Engineer: The target is a nuclear transport factor 2 family protein from Cupriavidus: MNRRNVLVLAATSVAGLHAAGASAQQSSGIEAIKAANQAFYAALSARDTKAMVALWANKPYVVNIGPRSKTVAVGYADAVSGYWPAAFDAFSEMAVSPASIDQVQTDGKLAWVIGTESAVLQPRAGGEALKFETFFTNIFEKNGSRWLLVSHHAQVIPK

The starting design is a 63-residue minibinder: MSSPLEEAYGLTPAEAAAVERIARENGGLTPSELLYDYFQGRDPESPELRQILERARARRERR

Folding the sequences together gives this model.
Amino acid sequence: MNRRNVLVLAATSVAGLHAAGASAQQSSGIEAIKAANQAFYAALSARDTKAMVALWANKPYVVNIGPRSKTVAVGYADAVSGYWPAAFDAFSEMAVSPASIDQVQTDGKLAWVIGTESAVLQPRAGGEALKFETFFTNIFEKNGSRWLLVSHHAQVIPK
Amino acid sequence: MSSPLEEAYGLTPAEAAAVERIARENGGLTPSELLYDYFQGRDPESPELRQILERARARRERR
């Protein structure tokens, strides 16, 4: 047992060095995914159209399902470049941020972040602010060194 | 002077005016509320609005 443990330690030193390299690479990848997710909520809350549309992959398969959506917006025009300017102009305030992050996962090409959002939206036309929480799923695709959104889905949490 | 609608969606002035009219006719919405409803599938099912946005998209995609 001790000899095997020593050999395992030597093999795990080589595999551990390899595994440590892979772990550091994976940890760096996870931090980049978390940063991409945070950038989405920063752009959303700032109602910054230029920042927002730059966070998305310009692909025909991107999707957007907002908390009040009755359909799935598909494709960059409908899900991103049409959707976000309309949303940002409809509200004078969009305070939306993660209340929890429950999963951050990746296979190296795709990533998914799942959690809850807290939202306060003030209609520009007036009236009471809309206050709610959602479950969210954000899916990212790696493009070079960047993680770009390919899916945002938010569903109102029932009370 | 070009409107935010013309700039954001590549609409002609006539198309932007039509979007504004459609918004007024459908419950006194602002153009932004109408468009946000459209991208959420919550619009009043206006064939004219769909045609406007599809034509504008086609123009952008050909350039």

How does it sit?

Analyst: All structures and binding outcomes here are computed estimates, with nothing measured. The binder's third helix lies against the target's helical stretch from Ala77 to Ala90. Binder Tyr36 and Phe39 flank target Tyr83, while binder Gln40 and Arg42 reach the target loop from Arg68 to Thr71.

Engineer: The first trial is E33Q+F39W+Q40K. Glu33 grazes target Ala125, Phe39 rests on target Asp78, Gly82 and Tyr83, and Gln40 lies along the loop. Does this variant hold on more tightly?

Analyst: Seemingly not; its predicted grip loosens greatly, with no reliable pose. Tryptophan may be too bulky, and lysine may repel target Arg68 and Lys70.

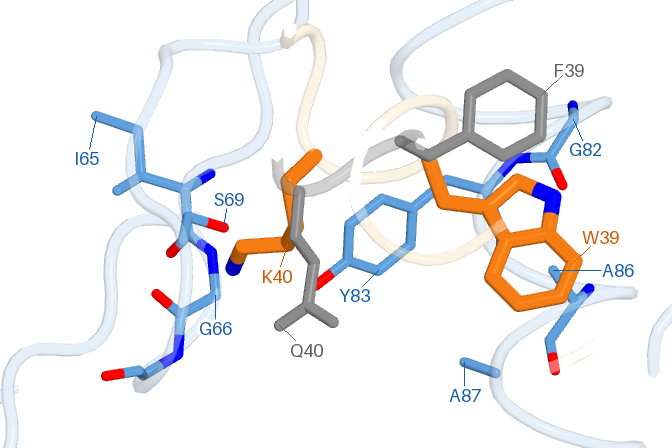
F39W+Q40K overlaid on the earlier pose near target Ser69 and Tyr83, with old side chains gray, new ones orange and target residues blue. Dashes in these pictures mark polar contacts in a single prediction; the text follows the consensus of the predictions, so the two can differ.

Engineer: Ser32 hydrogen-bonds to target Asp89, and Gln40 touches target Ser69. Determine whether binding rises after S32N+Q40I.

Analyst: No, predicted binding falls sharply, and the placement becomes uncertain. Isoleucine may suit the polar loop poorly, though asparagine could also contribute.

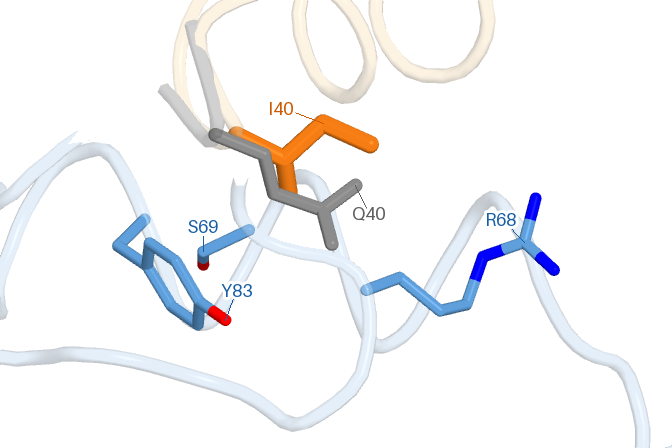
Q40I beside target Arg68, Ser69 and Tyr83.

Engineer: Ala16 has no steady contact, while Ser32 meets target Asp89 and Ala90. Does A16R+S32A make the binder stickier?

Analyst: No, it is modelled as about equally sticky, so the start remains the parent sequence. Arg16 makes no lasting contact, and Ala32 touches Asp89 without the hydrogen bond, suggesting the serine hydroxyl is dispensable.

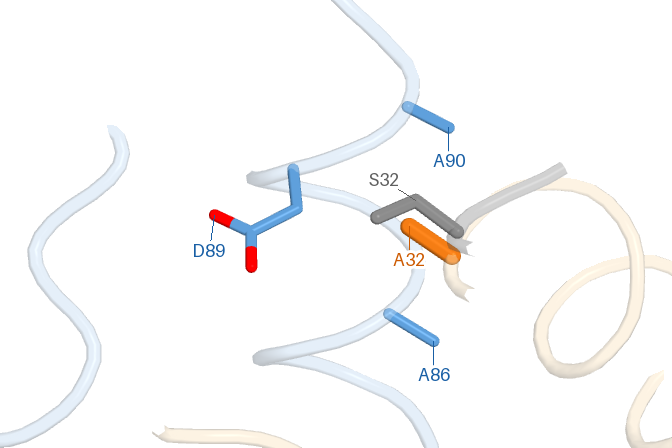
S32A beside target Asp89 and Ala90.

Engineer: Glu33 brushes target Ala125, and Tyr36 covers target Tyr83, Ala86, Ala87, Ala90 and Phe91. Does E33I+Y36E improve or spoil binding?

Analyst: It is predicted to spoil it badly, leaving no dependable pose. Trading an aromatic ring for a charge on that hydrophobic patch is the likeliest cause.

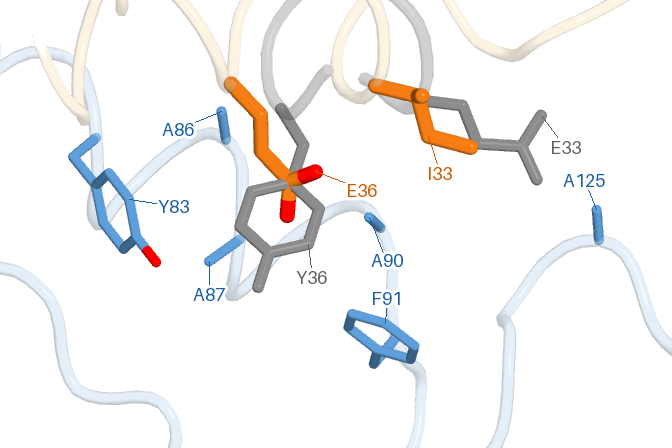
E33I+Y36E overlaid on the earlier pose near target Tyr83, Phe91 and Ala125.

Engineer: Phe39 lies against target Gly82 and Tyr83, and Gly41 skims target Lys70 and Thr71. Does F39I+G41D make the association less stable?

Analyst: Yes, it is computed to be less stable, and the pose is uncertain. Isoleucine branches near the backbone and may fit awkwardly, or the binder's loop may need glycine's flexibility.

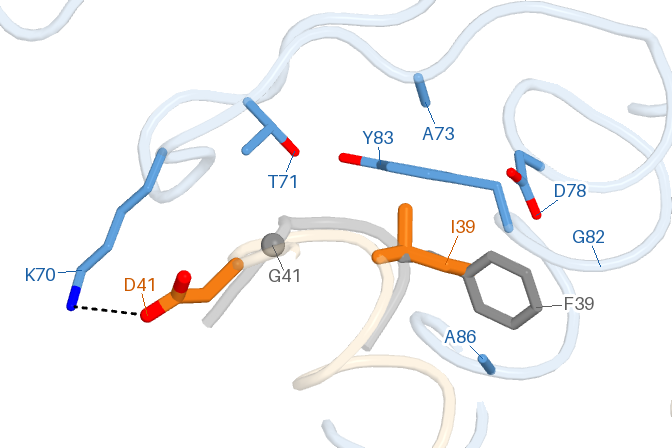
F39I+G41D near target Lys70, Thr71 and Tyr83.

Engineer: Y9N+F39I+G41N changes those positions plus Tyr9, which hydrogen-bonds to the backbone of target Gly82 and Ala86. Is it a gain-of-binding variant?

Analyst: No, it loses much predicted binding and has no trustworthy placement. The same concerns apply, and asparagine probably lacks tyrosine's reach.

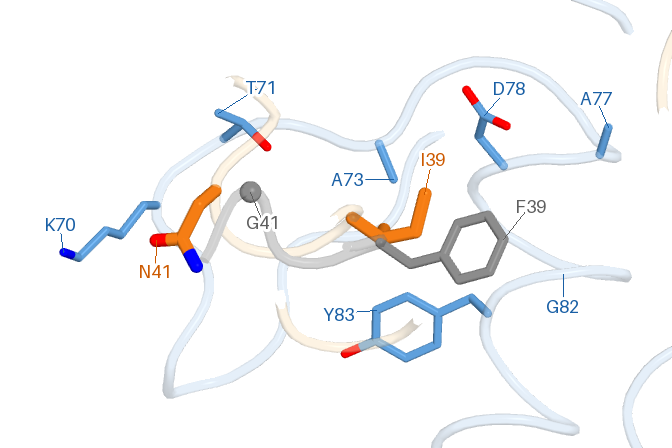
F39I+G41N overlaid on the earlier pose near target Lys70, Thr71 and Tyr83.

Engineer: In S32G+E33M+F39L, the outgoing residues bond to target Asp89, graze Ala125 and cover Asp78, Gly82 and Tyr83, respectively. Does it hold on more tightly?

Analyst: Seemingly yes; its predicted grip tightens, and it becomes the parent sequence. Gly32 bonds to Asp89 through its backbone, Met33 reaches target Ala90, Arg124 and Ala125, and Leu39 keeps Asp78 and Tyr83. Binder Tyr9 switches its hydrogen bonding to Asp78, and binder Leu35 meets target Ala86. Smaller side chains may let the helix settle while methionine adds nonpolar contact, but no replacement earns credit alone.

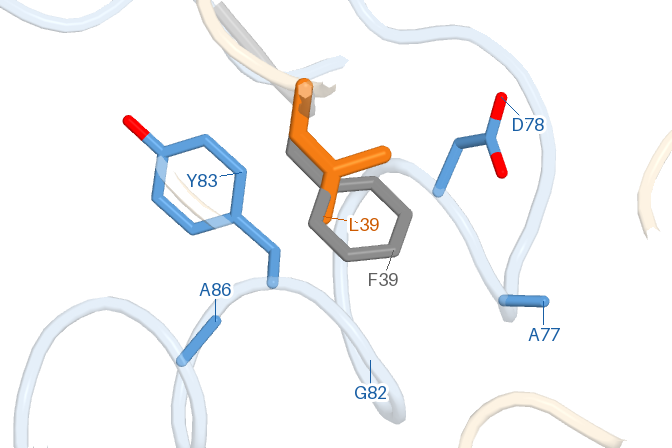
F39L beside target Asp78, Gly82 and Tyr83.

Engineer: Arg42 bonds to the backbone of target Arg68, close to its positive charge. Arg60 touches target Ala77 and forms a salt bridge with Asp78. Determine whether binding rises after R42N+R60H.

Analyst: Yes, predicted binding rises, and both replacements join the parent sequence. Asn42 hydrogen-bonds to target Lys70, while His60 keeps Ala77 but loses the bridge. Relief of charge repulsion at the loop plausibly explains the gain.

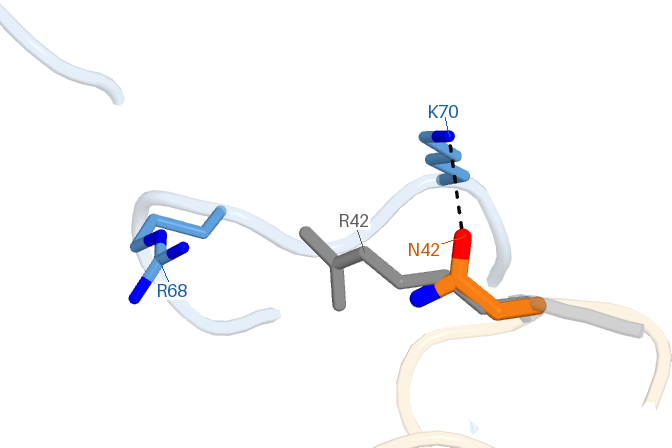
R42N beside target Arg68 and Lys70.

Engineer: Gly10 and Pro13 lack steady contacts, while Gln40 now hydrogen-bonds to target Ser69 and Tyr83. Does G10R+P13E+Q40A make the binder stickier?

Analyst: No, it is expected to be far less sticky. Ala40 keeps only the backbone bond to target Lys70, and Arg10 and Glu13 add no contact. Losing the amide probably matters, though removing glycine and proline could also disturb the fold.

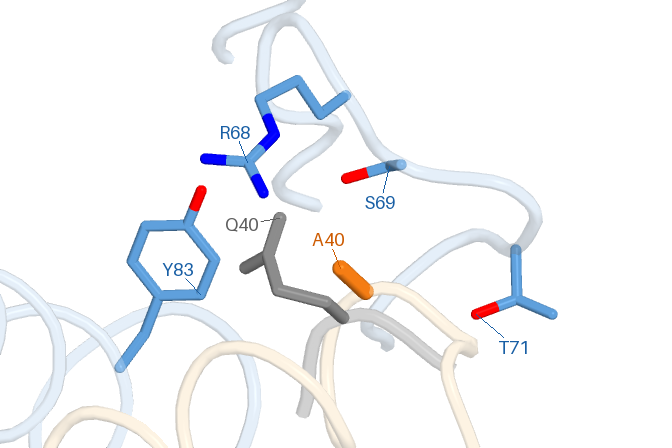
Q40A near target Ser69 and Tyr83.

Engineer: Ala8 touches target Pro85, Leu35 rests on Gly82 and Ala86, and Gly41 skims the loop. Does A8L+L35E+G41A improve or spoil binding?

Analyst: It is predicted to spoil it severely, with no convincing pose. Burying glutamate against glycine and alanine is probably costly, and the other replacements may crowd the fit.

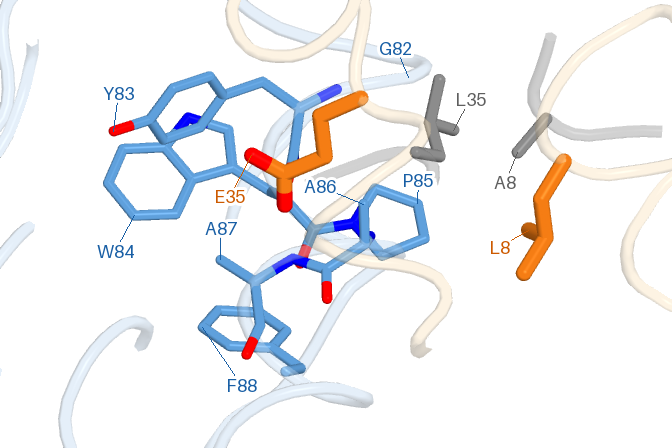
A8L+L35E overlaid on the earlier pose near target Gly82, Pro85 and Ala86.

Engineer: Tyr36 covers the patch around target Phe91, and Leu39 touches Asp78 and Tyr83. Does Y36F+L39M make the association less stable?

Analyst: Yes, far less stable in the prediction, without a reliable placement. The contacts don't explain so large a loss from such conservative changes.

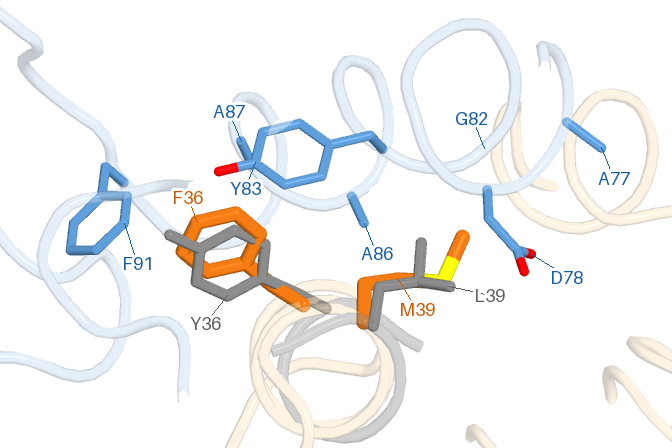
Y36F+L39M near target Asp78, Tyr83 and Phe91.

Engineer: Leu5 has no steady partner, and Gln40 bonds to target Ser69 and Tyr83. Is L5Y+Q40N a gain-of-binding variant?

Analyst: No, it loses predicted binding. Yet Tyr5 reaches target Pro85 and Asp89, and Asn40 keeps the hydrogen bonds while also touching Arg68. The contacts leave this loss unexplained; having more of them need not help.

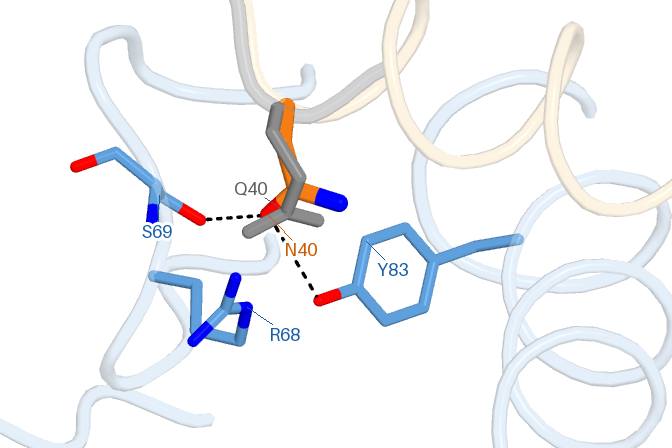
Q40N beside target Arg68, Ser69 and Tyr83.

Engineer: Met33 touches target Ala90, Arg124 and Ala125, while Arg63 has no steady contact. Does M33F+R63N hold on more tightly?

Analyst: Seemingly not; its predicted grip stays similar, so neither replacement is kept. Phe33 touches only Ala90, Asn63 stays uninvolved, and binder Gln40 loses its bond to the Ser69 backbone. This suggests some tolerance at position 33.

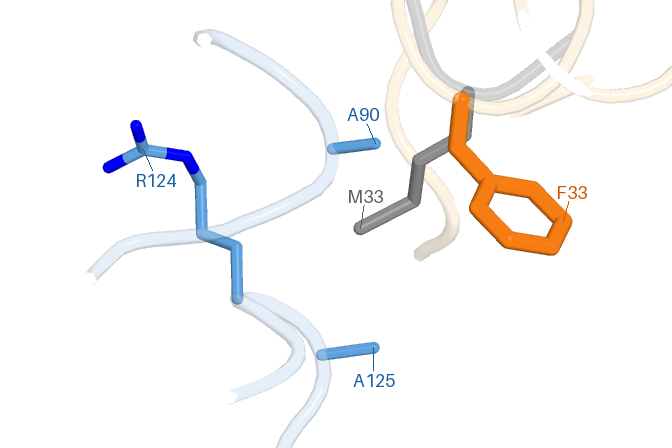
M33F near target Ala90, Arg124 and Ala125.

Engineer: Leu39 leans on target Asp78 and Tyr83, and Arg57 now forms a salt bridge with Asp78. Determine whether binding rises after L39R+R57L.

Analyst: No, computed binding falls steeply, and the pose is uncertain. Leucine cannot form that bridge, and arginine probably suits the enclosed position 39 poorly.

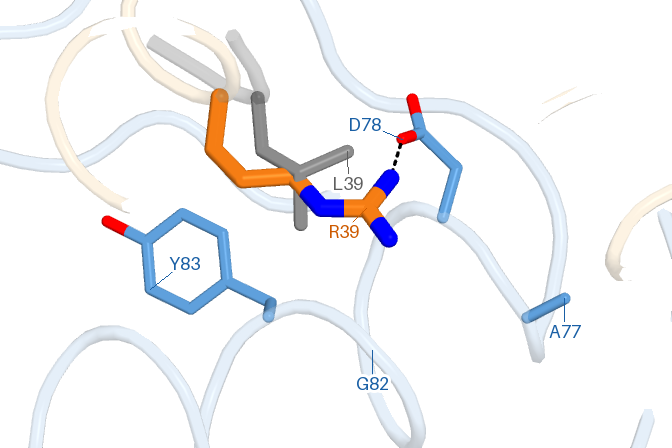
L39R near target Asp78 and Tyr83.

Engineer: Does L39Y+R57K, changing those same partners of Asp78, make the binder stickier?

Analyst: No, it is modelled as less sticky. Tyr39 adds contact with target Gly82, but Lys57 only grazes Asp78, and binder Tyr9 shifts its hydrogen bond from Asp78 to Gly82. Losing both polar links to Asp78 may explain the drop.

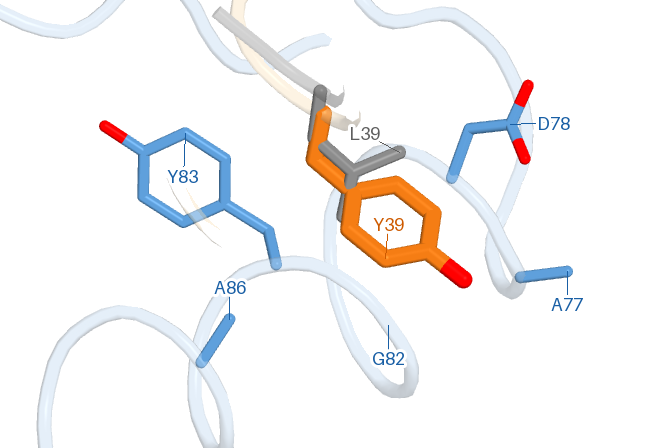
L39Y beside target Asp78, Gly82 and Tyr83.

Engineer: L5A+M33L+L39Y changes the uninvolved Leu5, Met33 beside target Ala90 and Arg124, and Leu39 beside Tyr83. Does it improve or spoil binding?

Analyst: It is expected to spoil it greatly, with no dependable pose. Tyr39 again accompanies a loss, here with Arg57 retained, so its bulk is a suspect, though the other replacements may contribute.

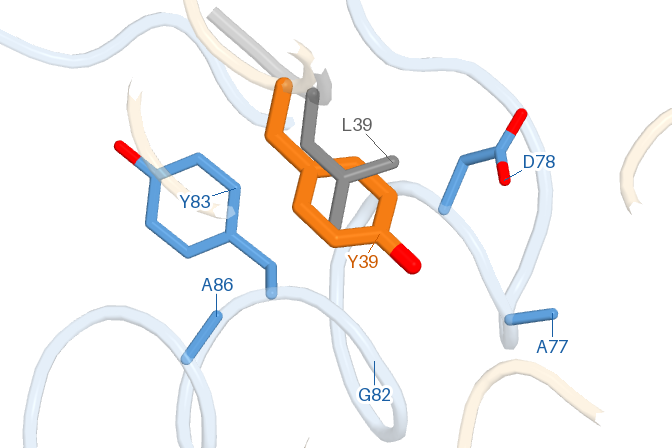
L39Y near target Asp78, Gly82 and Tyr83.

Engineer: Tyr9 touches target Ala77 and bonds to Asp78, while Leu35 covers Gly82 and Ala86. Does Y9F+L35V make the association less stable?

Analyst: Yes, predicted stability drops markedly. Phe9 has no steady contact, Val35 keeps only Ala86, and binder Thr30 loses its hydrogen bond to target Asp89. The missing hydroxyl and shorter side chain may both loosen the fit.

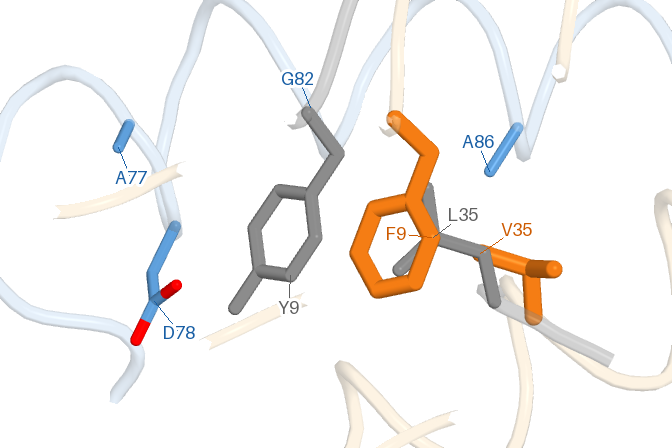
Y9F+L35V near target Asp78, Gly82 and Ala86.

Engineer: Which design comes out best?

Analyst: The one carrying S32G+E33M+F39L+R42N+R60H, with a confidently modelled interface and far better predicted binding than the start: MSSPLEEAYGLTPAEAAAVERIARENGGLTPGMLLYDYLQGNDPESPELRQILERARARHERR

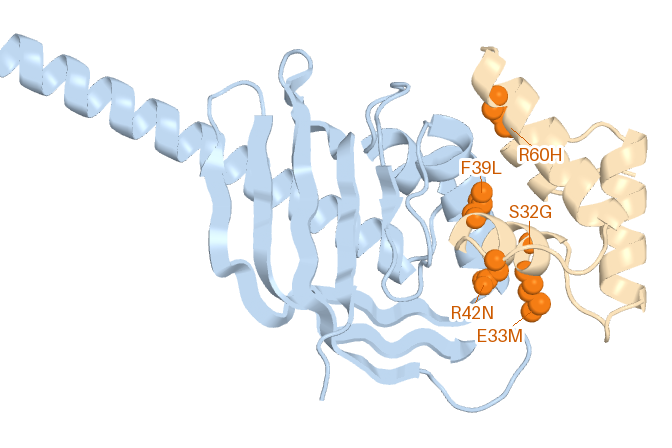
The final complex, with the target pale blue, the binder pale orange and side chains differing from the start as orange spheres.

Engineer: What does this target want from a binder?

Analyst: The predictions favor a hydrophobic core against the target's helical stretch: tyrosine at binder position 36, leucines at 35 and 39, a small residue at 32, and methionine or phenylalanine at 33. Around it they favor polar anchors: binder Tyr9 and Arg57 for target Asp78, Thr30 and the Gly32 backbone for Asp89, Gln40 for Ser69 and Tyr83, and neutral Asn42 for Lys70.

They disfavor charges in the core, positive side chains facing the Arg68 and Lys70 loop, bulky rings at 39, and replacing Gln40 or Gly41. Every trial combines replacements, so these preferences for individual positions remain inferences.